Designing a nanobody against the bacterial protease Prp

The target is Prp, a ribosomal processing cysteine protease from bacteria. The site addressed here combines a helical surface, a strand and nearby loops.

Target sequence: MIKVHLIKKDDQYISLEVVGHANYAEHGQDLVCAAVSAIVIGGFNAFNDSDIKSIELKEGYAFVEVDLNKGQEVLKVLEIQLKTLEESYPKYIKIK

Starting nanobody sequence: EVQLVESGGGLVQAGGSLRLSCVASGITIEGRALAWYRQPPGNERDWVATIFKSYLSYADSVKGRFTVSRDNAKNTLYLQMNSLEPEDTATYYCWDFLSRIWGQGTLVTVSS

Modelled complex:
């Protein structure tokens, strides 16, 4: 199961963390993993460098933290896309 | 078709240096999240380093010794490995986060 942890403070996005199992990669057939990868990589590419406080990417793990008041619209789109995916595939992805 | 081909592995003495290459085809590496992993004999793959845009990150065990870089014109990812230790012995793989494709690997053996 892919777990998404989105942190907000005072109606501002702070960080996004996406965690999945490496098992999806080994089988090469998890459509939800492919969709999440596209959403996350595409979304992370949409940030300006000045938006990002920190970023970490590795297999089965993606994390971004933004500076105060930065990257808000990008993170809003990411939240909407991931929630849309969760509605279709609730067994495979969960957003907290 | 996406392919990643690693090269540059070999036998090196402890304290030595080696530079690995990963040539990509079927994708443009510019703007991609790319990583190096290693699999020690009989063990699971361990994350080594990631490059994404201007961001570089490293596993604690290789910080200060390894440098990840890329040449967009050659569509090639590099791993410069300095101050090699026997514990660095592994098959080294490159990984593309988006396509979820691994290379075939290149073996690095560090002798004491």
């Amino acid at each position: 199961m892919i777990k998404v942890h989105l942190i907000k403070k005072d109606d501002q996005y702070i960080s996004l963390e996406v965690v999945g199992h490496a098992n999806y990669a080994e089988h090469g057939q998890d459509l939800v993993c492919a969709a999440v990868s596209a959403i996350v990589i595409g979304g992370f590419n949409a940030f300006n460098d000045s938006d990002i406080k920190s970023i970490e990417l590795k297999e089965g793990y993606a994390f971004v933290e933004v500076d105060l008041n930065k990257g808000q619209e990008v993170l809003k789109v990411l939240e909407i896309q991931l929630k849309t995916l969760e509605e279709s595939y609730p067994k495979y992805i969960k957003i907290k | 078709e996406v392919q990643l081909v690693e090269s540059g592995g070999g036998l090196v003495q402890a304290g030595g240096s080696l530079r690995l290459s990963c040539v990509a085809s079927g994708i443009t590496i510019e703007g991609r999240a790319l990583a190096w992993y290693r699999q020690p004999p009989g063990n699971e793959r361990d994350w080594v380093a990631t490059i994404f845009k201007s961001y570089l990150s490293y596993a604690d065990s290789v910080k200060g010794r390894f440098t990840v870089s890329r040449d967009n014109a050659k569509n090639t990812l590099y791993l410069q490995m300095n101050s090699l230790e026997p514990e660095d012995t592994a098959t080294y793989y490159c990984w593309d986060f988006l396509s979820r494709i691994w290379g075939q690997g290149t073996l690095v053996t560090v002798s004491s």

The helical part of the target's site includes A38, I41, F44, N45 and D49, while the strand carries I55, L57 and K58 and leads into a loop at E59. Residues are numbered sequentially along each chain, not by an antibody scheme. However plausible they look, all structures and binding effects described here are computed predictions, not measurements. Each round makes a substitution in the parent sequence, meaning the best binder so far.

1. K53->D reverses a charge in the binder's CDR2, where the lysine hydrogen-bonds to the backbone of target N45 and F47. Taken on its own, the substitution is predicted to disfavor binding strongly. The nanobody can no longer be placed reliably on the target. Backbone carbonyls welcome a positive hydrogen-bond donor, so a short, negative aspartate is probably a poor partner for them.

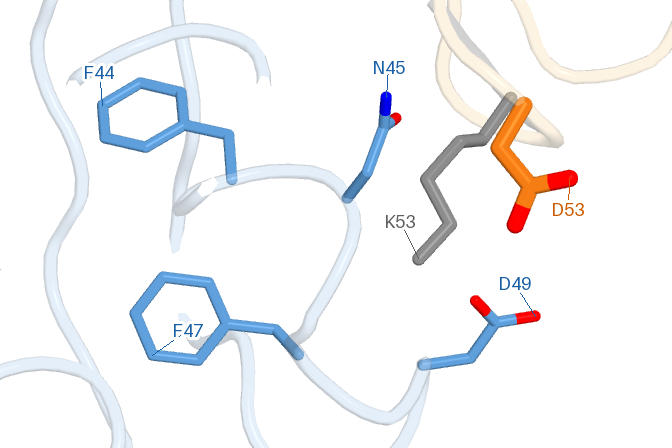
K53->D is shown with the old side chain in gray, the new one in orange, and target F44, N45, F47 and D49 in blue. The close-ups each come from a single predicted structure, whose polar contacts are dashed; only those that persist from model to model count as bonds in the text.

2. F97->L trims a CDR3 residue whose ring rests against target I41, L57 and K58. Relative to the parent sequence, it makes the modelled interaction neither appreciably stronger nor weaker, and it is not kept. Leucine still reaches I41 and L57 but not K58, which suggests that the ring's additional contact is worth little.

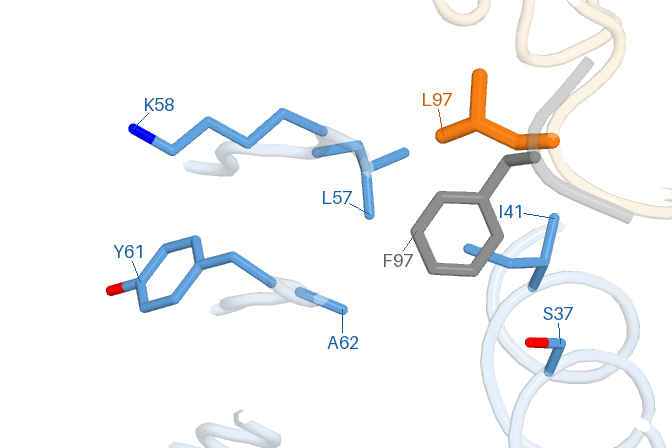
F97->L is shown with target I41, L57, K58 and Y61.

3. K53->F puts an aromatic ring in place of the CDR2 lysine that bonds to the backbone of target N45 and F47. Given this substitution, binding is expected to be greatly diminished, so lysine stays. Again no dependable bound arrangement emerges. Phenylalanine, like aspartate, lacks both a positive charge and a side-chain donor, a likely common cause.

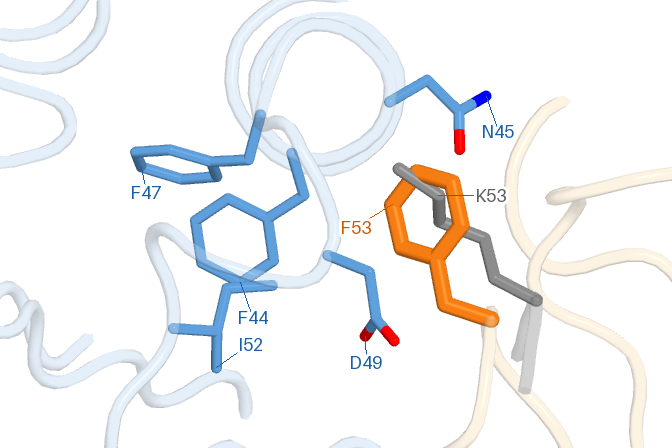
K53->F appears beside target N45, F47, D49 and I52.

4. F97->G removes the CDR3 side chain lying against target I41, L57 and K58. Against the target, this variant is predicted to perform better than the parent sequence, and it takes over that role. Glycine only grazes target S37 and I41, but other binder residues engage: A33 meets target L57, W95 meets K58, and R100 hydrogen-bonds to the backbone of D30. Less bulk, or a more flexible backbone, may let these residues settle closer.

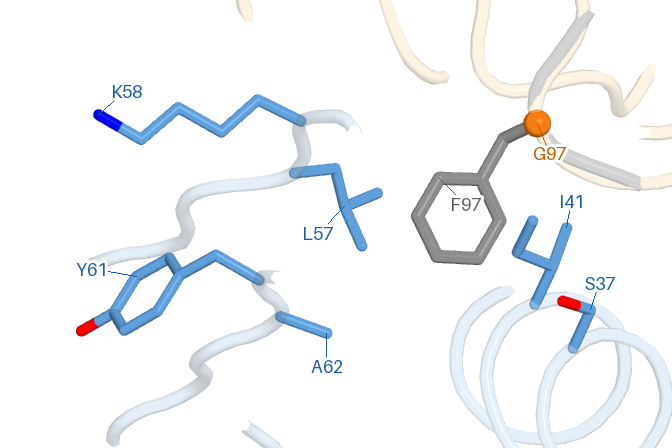
F97->G is shown with target S37, I41, L57 and K58.

5. G31->L adds a side chain in CDR1, where the glycine backbone hydrogen-bonds to target N45. The binder with this substitution is predicted to outbind the parent sequence, so L31 is carried forward with G97. The backbone bond survives, and leucine now leans on N45 as well. The benefit plausibly comes from covering more surface while preserving the existing bond.

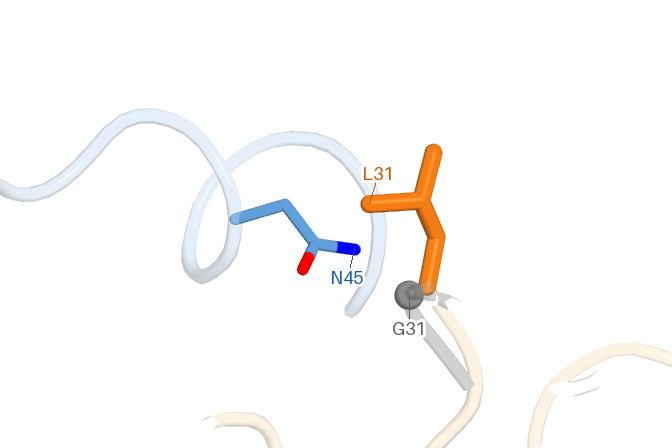
G31->L appears next to target N45.

6. S57->N changes a CDR2 serine that has no consistent contact with the target. The variant is expected to keep roughly the affinity of the parent sequence and is set aside. Asparagine reaches target E56, but merely touching a charged residue, without a hydrogen bond, seems to add little.

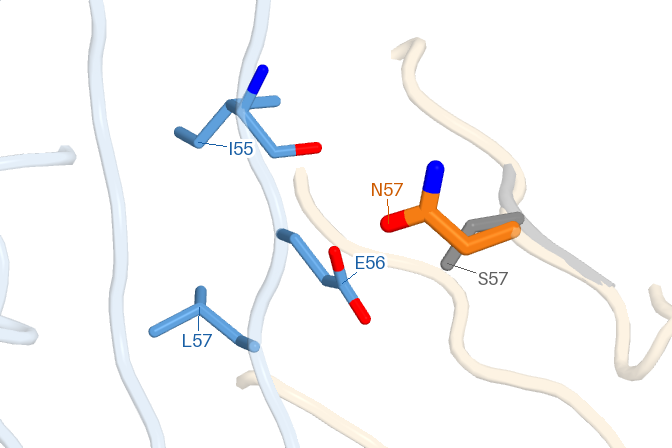
Binder S57->N is shown with target I55, E56 and L57.

7. T50->N alters a CDR2 threonine that both sits against target L57 and hydrogen-bonds to its backbone. By itself, the substitution appears in the prediction to disfavor binding severely, and threonine stays. Asparagine keeps the bond but shifts its packing to target K58. Binder W47 loses K58, while binder K53 and S54 lose hydrogen bonds to target N45 and D49, respectively. Threonine's compact, branched shape may help seat the whole loop.

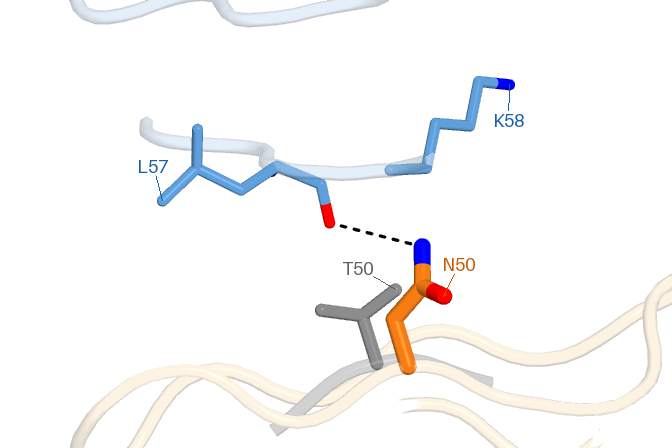
T50->N appears beside target L57 and K58.

8. G97->R places a long, charged side chain where the CDR3 glycine only brushes target S37 and I41. Relative to the parent sequence, it makes the computed interaction much weaker and is dropped. Arginine contacts target I41 and L57 and bonds to the backbone of K58 and Y61, and binder R100 gains a bond to the backbone of target A22. However, binder K53 and S54 lose their bonds to target N45 and D49, and binder W95 leaves K58. Accommodating arginine probably displaces more valuable interactions.

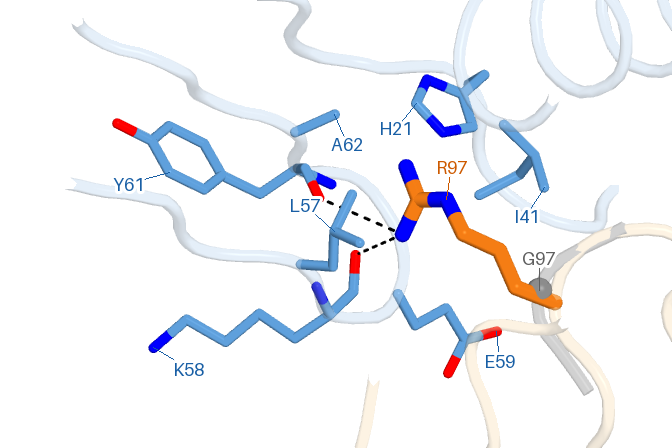
G97->R is shown among target I41, L57, K58 and Y61.

9. K53->R keeps the positive charge of the CDR2 residue bonded to the backbone of target N45 and F47. Given this substitution, predicted binding is essentially unaltered, and lysine remains. Arginine preserves those bonds, adds one to the backbone of F44, rests on N45 and forms a salt bridge with D49. A hydrogen bond to D49 also passes from binder S54 to Y55. Either positive donor seems to meet this position's needs.

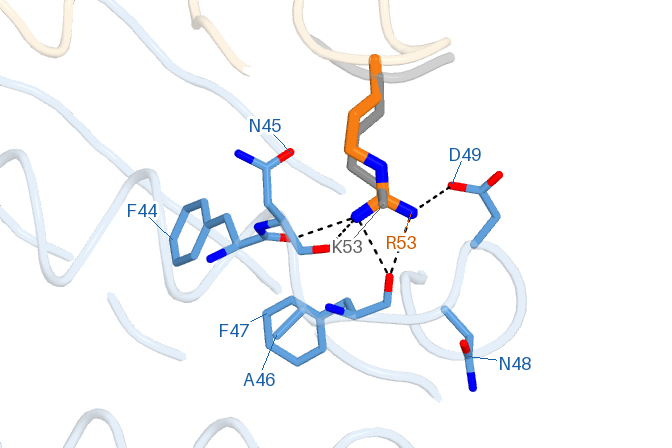
K53->R appears with target F44, N45, F47 and D49.

10. Y55->H shrinks a CDR2 ring that lies against target I52 and I55 and hydrogen-bonds to the backbone of D49. The variant is predicted to perform on par with the parent sequence and is not adopted. Histidine keeps the isoleucine contacts without the bond, while binder K53 gains contact with D49. The tyrosine's hydrogen bond therefore looks dispensable.

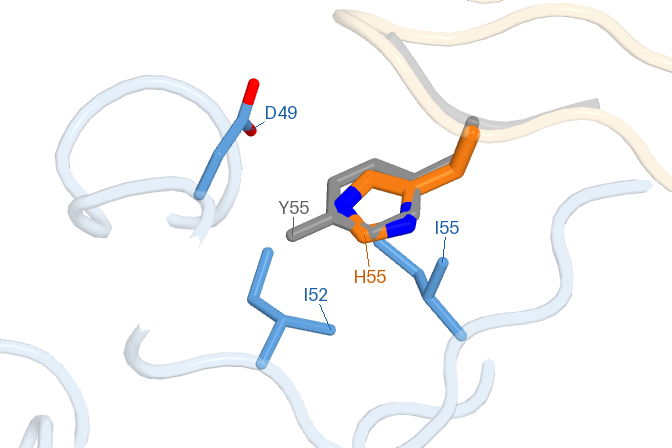
Y55->H is shown with target D49, I52 and I55.

11. A33->P replaces a small CDR1 residue that touches target L57. The binder with proline roughly matches the parent sequence in predicted binding, so alanine stays. Proline contacts target I41 as well as L57, and binder R100 gains hydrogen bonds to target A22 and N23. The compact ring apparently fits, though the contacts do not explain why these additions bring no benefit.

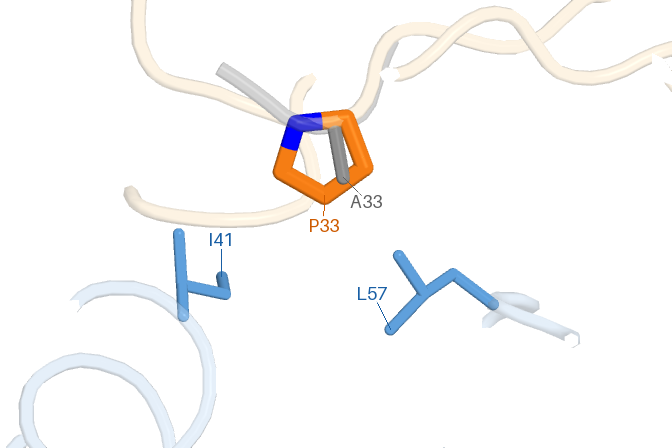
A33->P appears beside target I41 and L57.

12. A33->F puts a large ring at the same CDR1 position, where alanine meets target L57. This variant is expected to lose a great deal of affinity and is discarded. Phenylalanine spans target I41, L57 and K58, but binder Y37 and T50 lose their bonds to the backbone of target E59 and L57, and binder W47 loses K58. The ring likely wedges the nanobody away from the strand.

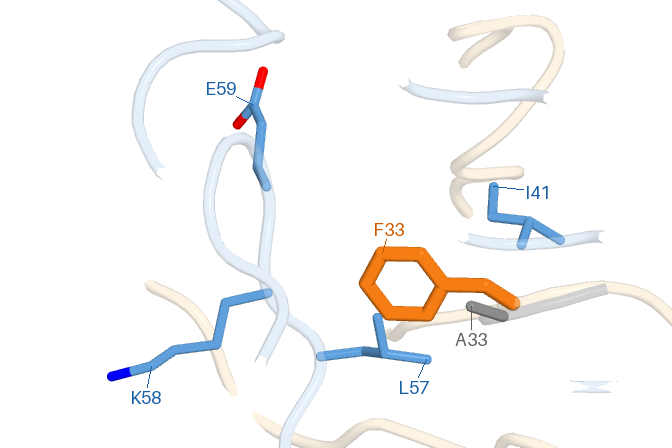
A33->F is shown with target I41, L57, K58 and E59.

13. Y55->F removes the hydroxyl from the CDR2 tyrosine that contacts target I52 and I55 and bonds to the backbone of D49. Taken on its own, it is predicted to favor binding, and F55 joins L31 and G97 in the parent sequence. The ring now rests against D49 and the isoleucines, and binder K53 gains packing against target N45 and D49. Since histidine brings no gain, the advantage may lie in matching a fully nonpolar ring to this largely hydrophobic patch.

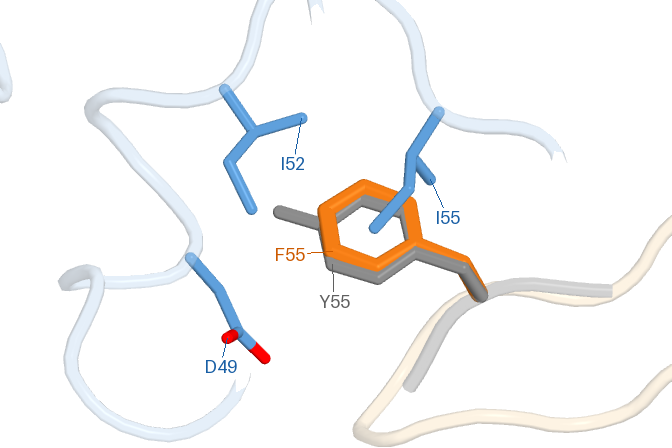
Y55->F appears with target D49, I52 and I55.

14. T50->Q lengthens the CDR2 residue that touches target L57 and bonds to its backbone. Relative to the parent sequence, it makes the modelled interaction weaker, so threonine is retained. Glutamine preserves those interactions, and binder A33 additionally reaches target I41. The contacts do not account for the loss, although this result and the asparagine one both suggest a preference for threonine's shape.

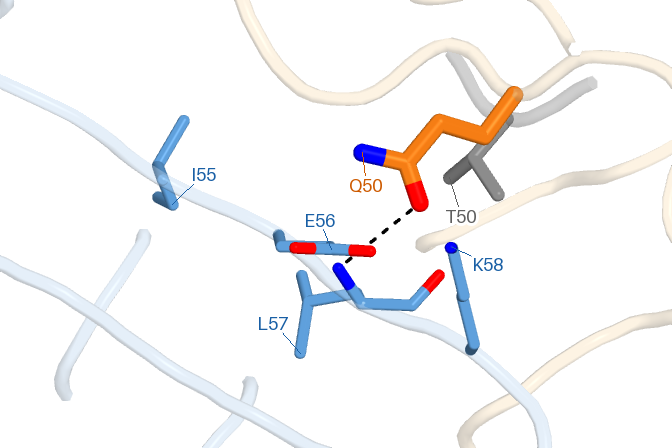
T50->Q is shown along target I55, E56, L57 and K58.

15. L98->F enlarges a CDR3 residue nestled against A38 and I41 on the target's helical surface. Given this substitution, binding is expected to be diminished, and leucine stays. The ring keeps those partners and adds S37, but binder R100 loses contact with target A34. A broader, stiffer side chain may nudge the rest of the loop off the helix.

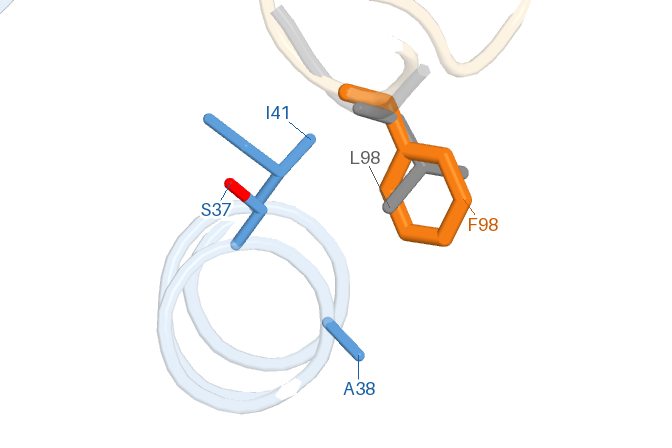
L98->F appears beside target S37, A38 and I41.

16. G97->L restores hydrophobic bulk where the CDR3 glycine lightly skims target S37 and I41. Against the target, this variant is computed to perform worse than the parent sequence, which keeps its glycine. Leucine contacts target I41 and L57, as in round 2, and no loss elsewhere explains the result. Glycine's small size or backbone freedom seems to be worth more than this direct packing.

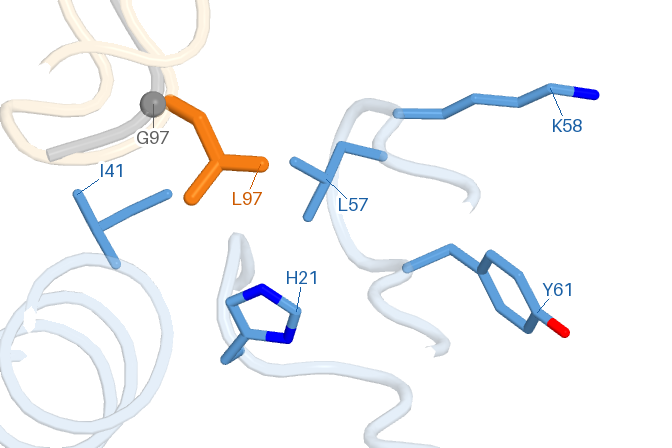
G97->L is shown with target I41, L57, K58 and Y61.

17. F52->L replaces a CDR2 ring that contacts target F44, N45, I55 and L57. The binder with leucine is predicted to underperform the parent sequence by a wide margin, so phenylalanine stays. Leucine retains only F44. Binder A33 gains target I41, but binder K53 and R100 lose their packing against target D49 and A34. The broad ring probably bridges helix and strand in a way that leucine cannot.

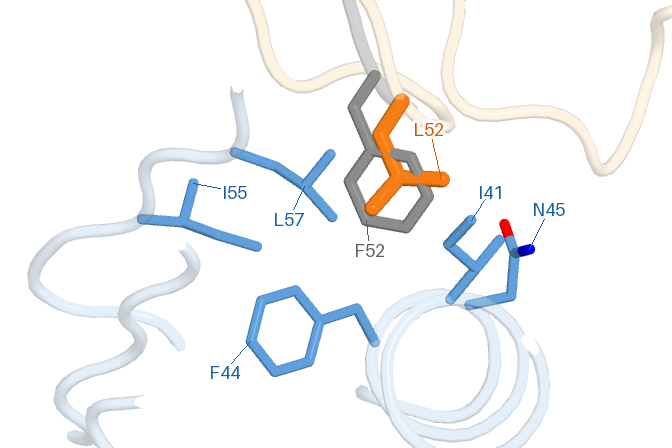
F52->L appears among target F44, N45, I55 and L57.

The best design overall is G31->L/Y55->F/F97->G. It is predicted to bind far better than the starting nanobody, and its interface is modelled with confidence.

Final sequence: EVQLVESGGGLVQAGGSLRLSCVASGITIELRALAWYRQPPGNERDWVATIFKSFLSYADSVKGRFTVSRDNAKNTLYLQMNSLEPEDTATYYCWDGLSRIWGQGTLVTVSS

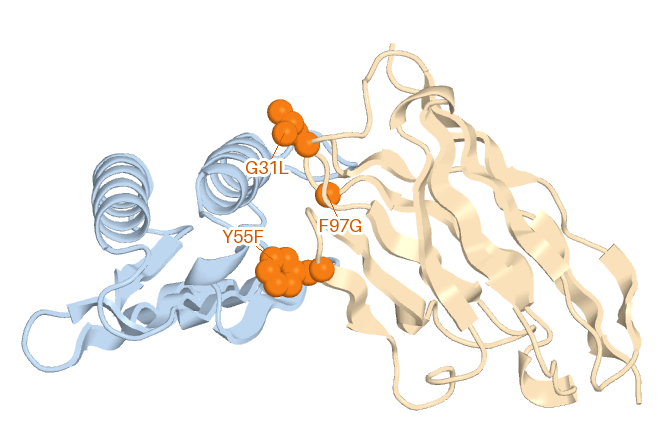
The whole final complex shows the target in pale blue and the binder in pale orange, with orange spheres marking G31->L/Y55->F/F97->G.

For this target, the predictions favor an interface built around the binder's CDR2. Position 52 suits a phenylalanine spanning target F44, N45, I55 and L57. Position 53 needs a positive donor, lysine or arginine, facing the backbone of target N45 and F47 near acidic D49. Threonine at position 50 holds target L57, and a nonpolar ring at position 55 covers target I52 and I55. Outside CDR2, the predictions favor leucine at position 31 against target N45, leucine at 98 against target A38 and I41, a compact residue at 33, and glycine at 97.

Other binder residues support the modelled interface, though their preferences are untested. Y37, W47, W95 and W102 gather around target K58 and E59, S54 bonds to target D49, and R100 reaches target D30, C33 and A34.

The predictions disfavor aspartate or phenylalanine at binder position 53, amide side chains at 50, leucine at 52, and added bulk at 33, 97 or 98 beyond the tolerated proline at 33. A larger side chain here can gain contacts of its own while costing its neighbors theirs, so each substitution is best judged across the whole interface.